Client: Which surface does this minibinder cover? Its target is a PTS EIIA type-2 domain-containing protein from Enterococcus.

Target: MKVLEVLHTDRVDLVLEAKSKEETIKKMASLFAKGALLTDEQAFVSAVLEREVHSTTGVGNGIAIPHGKSTAVKEPAIAFARLTEEVEWQSLDEKPVSLVVMLAIPDSEQGNTHLSILSEIAIKLMDDEVIIKLNEAKNAAEIVEILG

Starting binder: SDPRVRNYRAFIAQLARELAEKKAAGAPAADVFWAFIQLYFAKNSHRRYLRFLVEMGERRGINAGNVPEYKAEIAQLERDLGAMARVLERVMQ

Computed backbone of the complex, before any changes:
């Protein structure tokens, strides 16, 4: 499964306003509602926050990859946000976050399908030019093109 | 030496140890994988910081005596990150 198959322009927010990790996660979870991908938005948010307590998803360089596996998720999906202000995420490099890639994973997911998506994202986000392009993108279509 | 470089080296060693421990304990594949991802990103963050220090040494003379050591470490990190990327590419299939 490829990032292009699970990330669509209606799940991109280039001006997301949030003051905390929890608020960011809640607002990004709402992006999945446009495709009716969540049967219970609050249950999904709870799964992501519970996962976050286990270990941070702030991977450094201003990036966080919050994710949750939940029965409330109908199919695998990704949301992307560029934050208007940096948010504290207890990241590995101790720096705040401004780019967020959220993964929604169905609990019925067999095997390691979400690992394939995470692998593709991780490889792309290692490239400094990709980070520059994500910060400079003018619209959602450019985000999908950069990540997809 | 640079205290942030020391912190990165220590943190990477800790993450590598945690990954090895999860593998040896037979931890769930998802937990092992996320530990691998954390190590991958930590090595990249360290590489980025070392590149910044090399630039400061070469362009502004700041701590220029450390540049050869930092360059050697960058080269090793690039090899490590390349090998880890190949692992991730196999997972994508």
């Amino acid at each position: 499964m490829k990032v292009l198959e699970v990330l669509h322009t209606d799940r991109v927010d280039l001006v997301l306003e949030a003051k905390s990790k929890e608020e960011t996660i809640k607002k990004m979870a709402s992006l999945f509602a446009k495709g009716a991908l969540l049967t219970d938005e609050q249950a999904f948010v709870s799964a992501v926050l519970e996962r976050e307590v286990h270990s941070t998803t702030g991977v450094g360089n201003g990036i966080a990859i919050p994710h949750g596996k939940s029965t409330a998720v109908k199919e695998p999906a990704i949301a992307f946000a560029r934050l208007t202000e940096e948010v504290e995420w207890q990241s590995l490099d101790e720096k705040p976050v401004s780019l967020v890639v959220m993964l929604a994973i169905p609990d019925s997911e067999q095997g390691n399908t979400h690992l394939s998506i995470l692998s593709e994202i991780a490889i792309k986000l290692m490239d400094d030019e990709v980070i520059i392009k994500l910060n400079e993108a003018k619209n959602a279509a450019e985000i999908v093109e950069i990540l997809g | 030496s640079d205290p942030r470089v020391r912190n990165y080296r220590a943190f990477i060693a800790q993450l590598a140890r945690e990954l090895a421990e999860k593998k040896a304990a037979g931890a769930p594949a998802a937990d092992v994988f996320w530990a691998f991802i954390q190590l991958y990103f930590a090595k990249n963050s360290h590489r980025r910081y070392l590149r910044f220090l090399v630039e400061m040494g070469e362009r502004r003379g700041i701590n220029a005596g450390n540049v050869p050591e930092y360059k050697a470490e960058i080269a090793q990190l690039e090899r490590d990150l390349g090998a880890m990327a190949r692992v991730l590419e196999r997972v994508m299939q």

Consultant: Its second and third helices cover a largely hydrophobic patch that includes target Val59, Ile65 and the helix running through Leu115, Ala122 and Met126. Every structure and outcome here is computed, not measured.

Client: The first round pairs p.Arg4Trp with p.Leu88Gln. In helix 1, Arg4 grazes target Asp93 and Lys95; in helix 3, Leu88 rests on target Ser119 and Ile123. Is this an improvement?

Consultant: No, a large predicted step backward. Trp4 meets target Glu94, and Gln88 keeps leucine's partners. A polar amide may suit target Ile123 poorly, but either mutation could be responsible. The start remains the parent sequence, meaning the best design so far, on which each round builds.

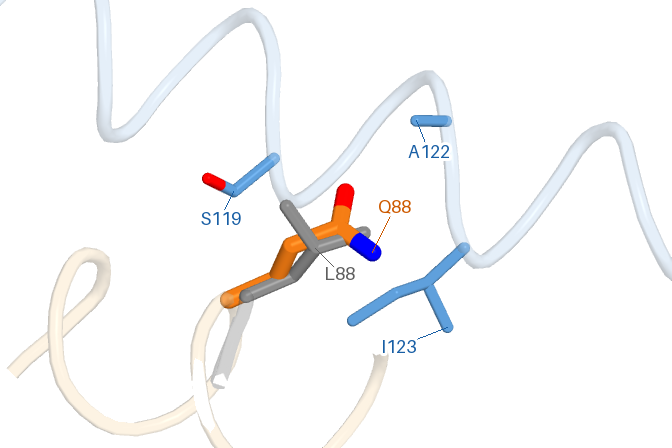
The p.Leu88Gln site, with the old side chain gray, the new one orange, and target Ser119, Ala122 and Ile123 blue. The close-ups each come from a single predicted structure, whose polar contacts are dashed; the discussion ignores those that don't recur across predictions.

Client: Is p.Tyr8Arg with p.Arg48Ile favourable? Tyr8, in helix 1, brushes target Asp93. Arg48, in helix 2, hydrogen-bonds to target Asn61 and forms a salt bridge with target Asp128.

Consultant: No, it is predicted to be highly unfavourable. The binder cannot be placed reliably, so its new contacts are unknown. Isoleucine can supply neither of arginine's polar interactions, which may contribute.

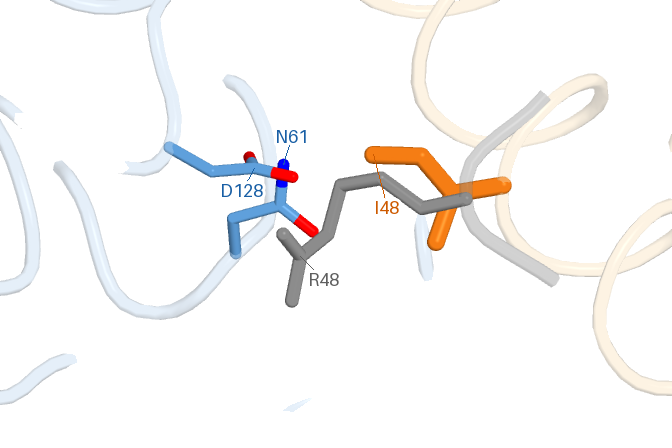
The p.Arg48Ile site beside target Asn61 and Asp128.

Client: Would p.Tyr40Glu with p.Glu89Asp be expected to raise or lower binding? Tyr40, in helix 2, lies against target Ala122 and Met126; Glu89, in helix 3, just reaches target Ile123.

Consultant: Lower it, according to the prediction. Glu40 keeps only target Met126, Asp89 has no lasting partner, and other contacts shift. Replacing an aromatic ring with a charge on a nonpolar surface is a plausible cost.

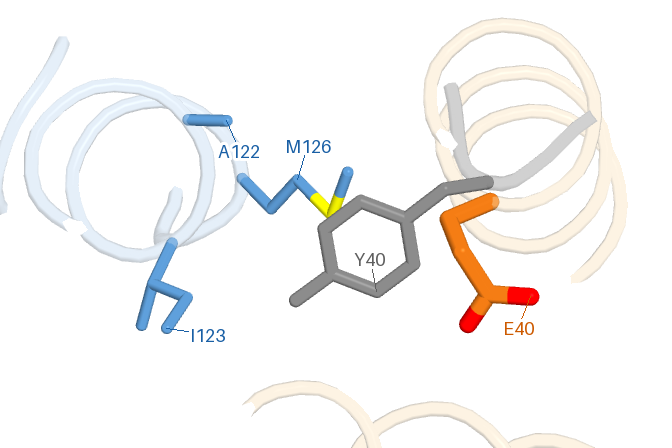
The p.Tyr40Glu site with target Ala122, Ile123 and Met126.

Client: Does p.Asn44Gln do anything to modelled binding? Asn44, in helix 2, sits against target Met126.

Consultant: Yes, it weakens predicted binding. Gln44 keeps that contact and adds a hydrogen bond to the same residue's backbone, but binder Arg48 loses its bond to target Asn61. The longer side chain may disturb the fit nearby.

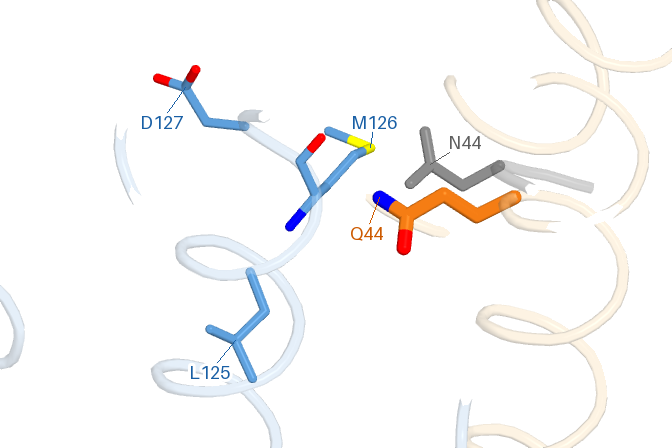
The p.Asn44Gln site with target Leu125, Met126 and Asp127.

Client: Is the target predicted to be bound less tightly after p.Asp31Glu and p.Phe33Leu, both in helix 2? Asp31 has no stable contact, while Phe33 covers target Leu115, Leu118 and Ser119.

Consultant: No, more tightly in the prediction, and this becomes the parent sequence. Glu31 remains unengaged, and Leu33 keeps both target leucines. Among other shifts, binder Ile37 gains target Ala122, and target Ile65 passes from binder Phe41 to Trp34. A smaller side chain may help the helix settle, though neither mutation is isolated.

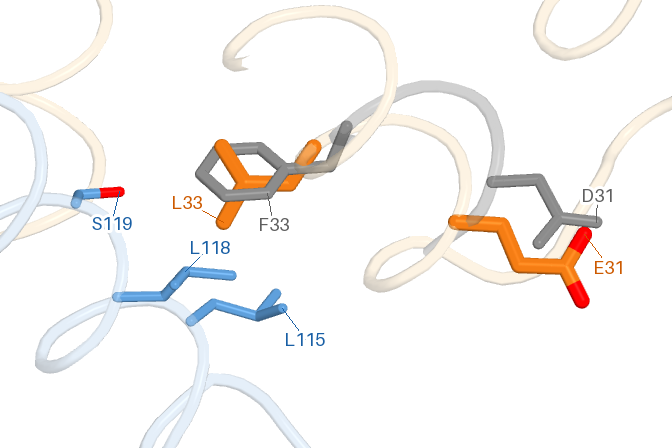
The p.Phe33Leu and p.Asp31Glu sites with target Leu115, Leu118 and Ser119.

Client: Would p.Asn7Phe with p.Ala29Pro make the binder better? Asn7, in helix 1, has no consistent partner; Ala29, early in helix 2, skims target Leu115.

Consultant: Probably not; the prediction is worse. Phe7 only grazes target Leu92 and Glu94, Pro29 still skims target Leu115, and binder Trp34 loses target Ile65. Proline might alter the helix's seating, while the added ring buries little.

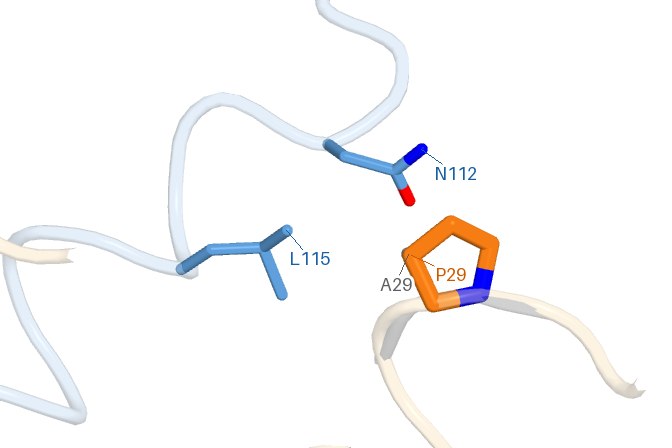
The p.Ala29Pro site near target Asn112 and Leu115.

Client: Is p.Phe41Gln with p.Met92Leu an improvement on the parent sequence? Phe41, in helix 2, nestles among target Val59, Ala122, Leu125 and Met126. Met92, in helix 3, contacts target Ser119, Glu120 and Ile123, and its backbone hydrogen-bonds to target Ser116.

Consultant: No, a large computed step backward, with no dependable binding arrangement. Taking a ring out of a hydrophobic pocket is a likely cost, but the methionine may matter too.

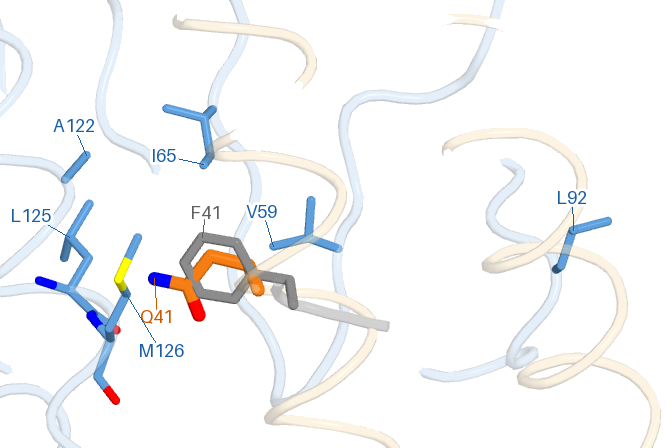
The p.Phe41Gln site among target Val59, Ile65, Ala122, Leu125 and Met126.

Client: Is p.Gln38Thr with p.Arg48Ser a favourable change to helix 2? Gln38 hydrogen-bonds to the backbone of target Thr56, and Arg48 holds target Asn61 and Asp128.

Consultant: No, strongly unfavourable as modelled. Thr38 lies against target Leu92, Ser48 engages nothing steadily, and binder Trp34 loses target Ile65. Both replacements seem too short to reach the former polar partners.

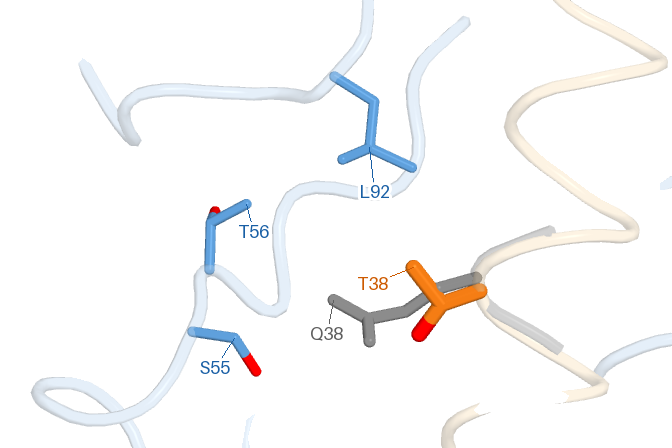
The p.Gln38Thr site with target Ser55, Thr56 and Leu92.

Client: Would p.Ala29Gly with p.Arg48Ala raise or lower predicted binding? Ala29 lightly touches target Leu115, and Arg48 again starts with target Asn61 and Asp128.

Consultant: The pair is expected to lower it sharply. Neither new residue holds a contact, although binder Tyr8 gains target Asp93 and binder Phe41 regains target Ile65. The missing salt bridge is the likeliest cause, and glycine may also loosen the helix.

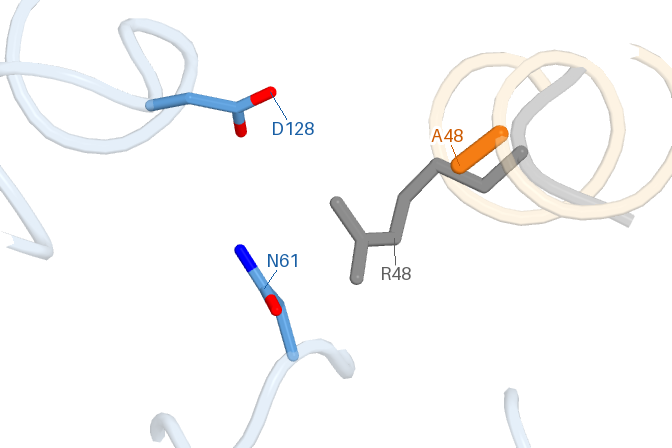
The p.Arg48Ala site beside target Asn61 and Asp128.

Client: Does p.Asn44Gly affect computed binding at all? It removes the side chain resting on target Met126.

Consultant: Yes, it strengthens predicted binding and joins the parent sequence. Gly44 hardly touches that methionine, while binder Phe41 gains target Ile65 and binder Arg48 settles against target Asn61. Binder Leu33, Trp34 and Gln38 give up interactions with target Leu118, Ile65 and Thr56, respectively. Glycine usually destabilizes helices, but since glutamine fares worse here, extra room may outweigh that cost.

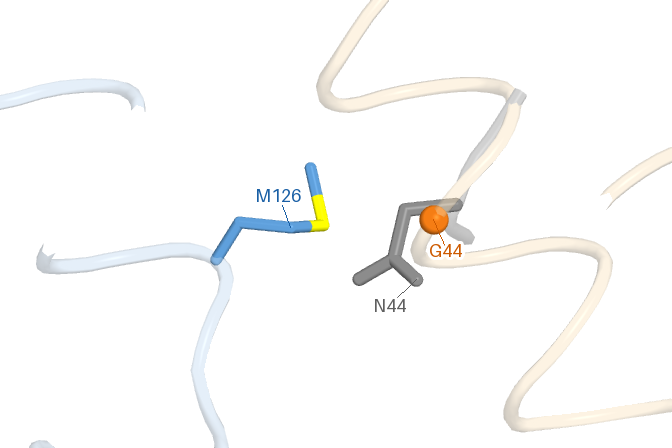
The p.Asn44Gly site opposite target Met126.

Client: Is the target expected to be held less tightly after p.Tyr40Leu and p.Ala42Arg in helix 2? Tyr40 covers target Ala122 and Met126; Ala42 brushes target Leu92.

Consultant: Yes, less tightly, by prediction. Leu40 retains only target Met126, and binder Phe41 loses target Ile65. Arg42 hydrogen-bonds to the backbone of target Leu92, but that may not repay the loss of tyrosine's broad ring.

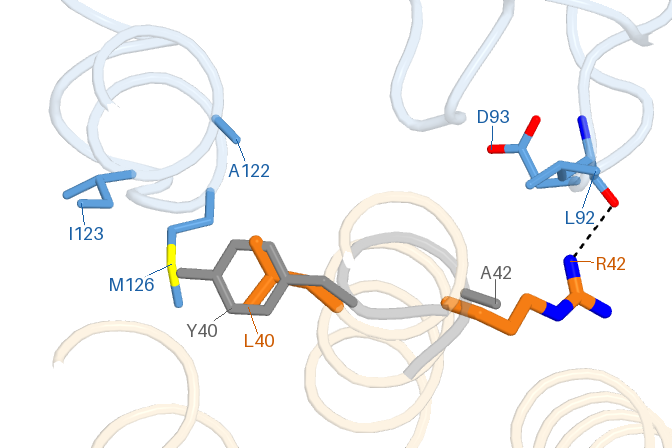
The p.Tyr40Leu and p.Ala42Arg sites with target Leu92, Asp93, Ala122 and Met126.

Client: Would p.Ala30Gly with p.Gly44Ala make the binder better? In helix 2, Ala30 grazes target His114 and Leu115, and Gly44 grazes target Met126.

Consultant: Probably not; it is modelled as worse. Gly30 keeps just a faint contact with target Leu115, while Ala44 presses on target Met126. Even a methyl group may crowd position 44, or glycine may weaken the helix at position 30.

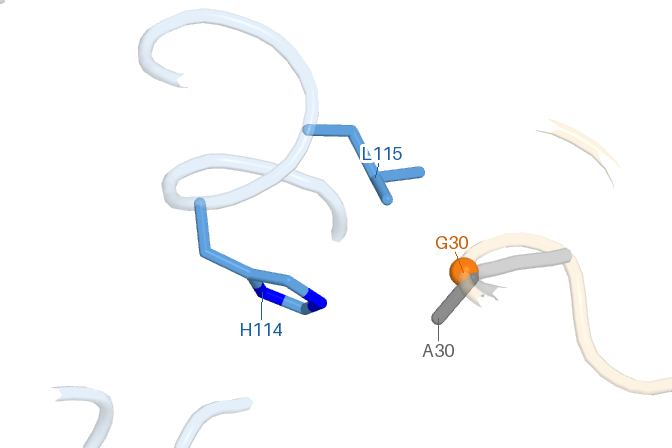
The p.Ala30Gly site near target His114 and Leu115.

Client: Is p.Leu81Tyr an improvement? Leu81, in helix 3, only just reaches target Met126.

Consultant: No, a large predicted step backward. Tyr81 makes the same marginal contact, so the contacts do not explain the drop.

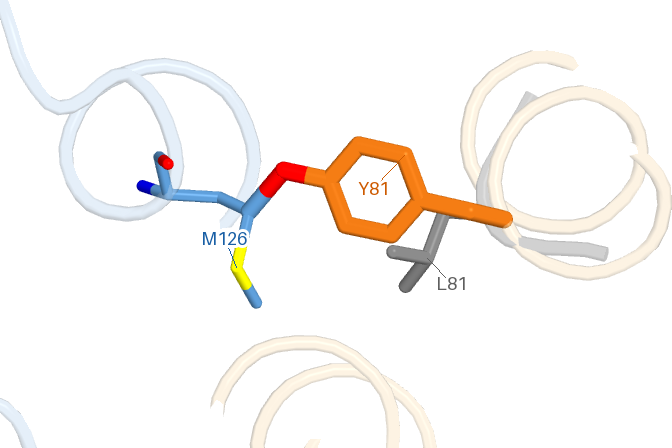
The p.Leu81Tyr site near target Met126.

Client: Is p.Gln38Leu favourable? In the current parent sequence, Gln38 leans on target Leu92.

Consultant: It is predicted to be neutral, so glutamine stays. Leu38 keeps that contact, binder Trp34 gains target Ile65, and binder Arg4 bonds to the backbone of target Asp93. Either side chain apparently supplies adequate packing at position 38.

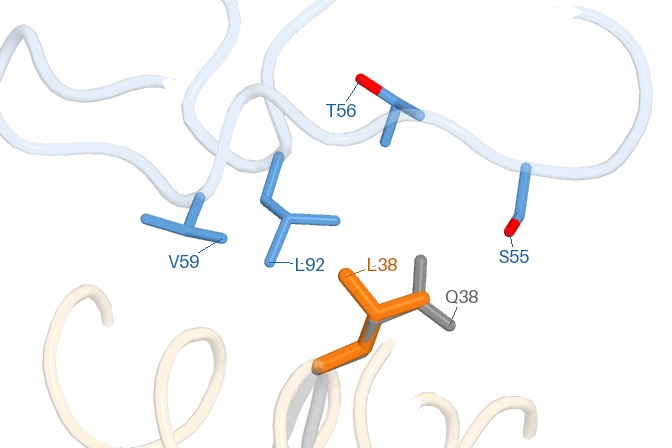
The p.Gln38Leu site with target Ser55, Thr56, Val59 and Leu92.

Client: Would p.Ala42Lys with p.Arg48Tyr be expected to raise or lower binding? Ala42 skims target Leu92; Arg48 lies against target Asn61 and pairs with target Asp128.

Consultant: Lower it greatly, as computed. Lys42 hydrogen-bonds to the backbone of target Leu92, but Tyr48 scarcely reaches target Asp128. As with the other replacements at 48, losing the positive charge is a likely reason.

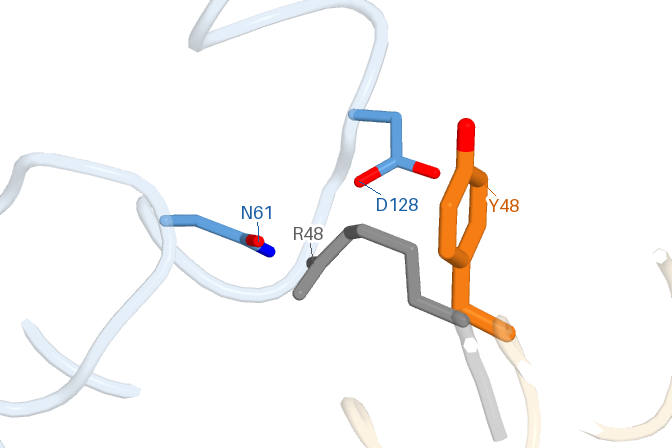
The p.Arg48Tyr site beside target Asn61 and Asp128.

Client: Does p.Trp34Asn with p.Tyr40Ile change modelled binding? In helix 2, Trp34 spans target Arg51, Thr57, Val59 and His67, and Tyr40 covers target Ala122 and Met126.

Consultant: Yes, it severely weakens predicted binding, leaving no trustworthy placement. Removing both aromatic side chains probably sacrifices much buried surface, though their shares cannot be separated.

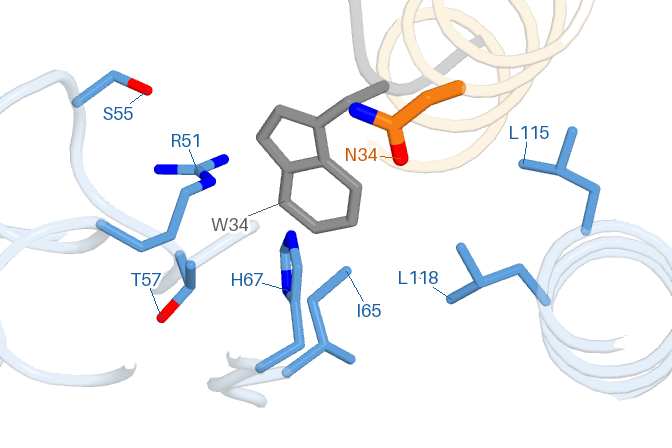
The p.Trp34Asn site with target Arg51, Thr57, Ile65 and His67.

Client: Is the target predicted to be bound less tightly after p.Ile37Phe and p.Met92Leu? Ile37, in helix 2, meets target Leu118 and Ala122. Met92 meets target Ser119 and Glu120, with a backbone hydrogen bond to target Ser116.

Consultant: Yes, far less tightly in the prediction. Phe37 keeps only target Ala122, and Leu92 touches methionine's partners without the hydrogen bond. The ring may be too bulky, or branched leucine may fit less well than flexible methionine.

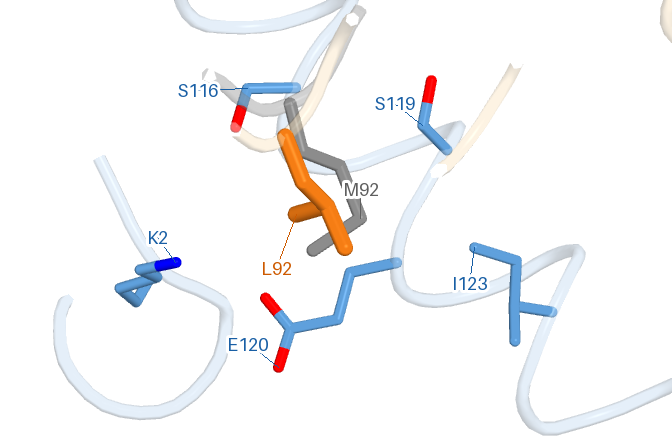
The p.Met92Leu site with target Ser116, Ser119, Glu120 and Ile123.

Client: Would p.Phe11Lys with p.Ala85Gln make the binder better? Phe11, in helix 1, rests on target Leu92; Ala85, in helix 3, brushes target Ile123.

Consultant: Probably, yes; predicted binding improves, and both mutations are kept. Lys11 only grazes target Leu92, while Gln85 lies against target Ile123. Binder Trp34 regains target Ile65, and binder Gln38 its bond to the backbone of target Thr56. Glutamine's reach may help, as may removing the ring at 11.

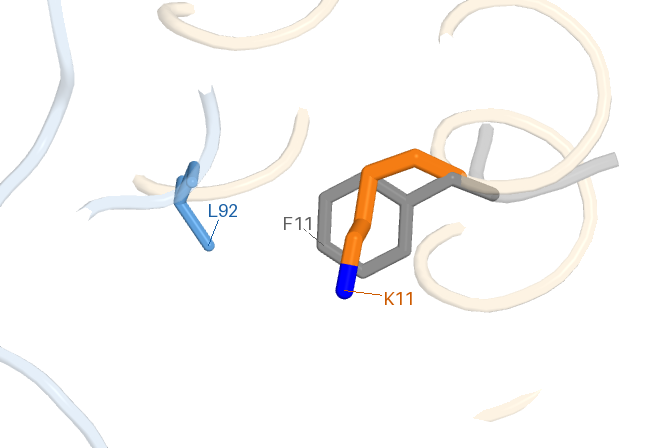
The p.Phe11Lys site beside target Leu92.

Client: Which design ranks highest overall?

Consultant: The one carrying p.Phe11Lys, p.Asp31Glu, p.Phe33Leu, p.Asn44Gly and p.Ala85Gln. It is predicted to bind far better than the start, with a confidently modelled interface.

Final binder: SDPRVRNYRAKIAQLARELAEKKAAGAPAAEVLWAFIQLYFAKGSHRRYLRFLVEMGERRGINAGNVPEYKAEIAQLERDLGAMQRVLERVMQ

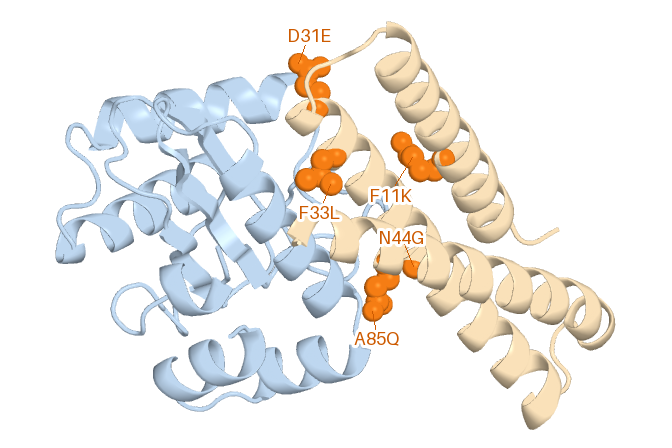
The whole final complex, with the target pale blue, the binder pale orange and side chains that differ from the start as orange spheres.

Client: What does this target want from a binder?

Consultant: The predictions favor a hydrophobic face on helix 2: Trp34 against target Thr57, Val59, Ile65 and His67, and Ile37, Tyr40 and Phe41 along the target surface from Leu118 to Met126. They also favor a long, positive side chain at 48, where arginine reaches target Asp128. On helix 3, Leu88, Val91 and Met92 extend the nonpolar cover, with Gln85 against target Ile123. Most of these preferences are inferred from paired mutations and contacts.

Single mutations give firmer guidance: the predictions favor glycine at 44, accept glutamine or leucine at 38, and strongly prefer leucine to tyrosine at 81. They argue against putting polar residues in place of the helix 2 aromatics, giving up Arg48, or lengthening the side chain at 44, even for an extra hydrogen bond.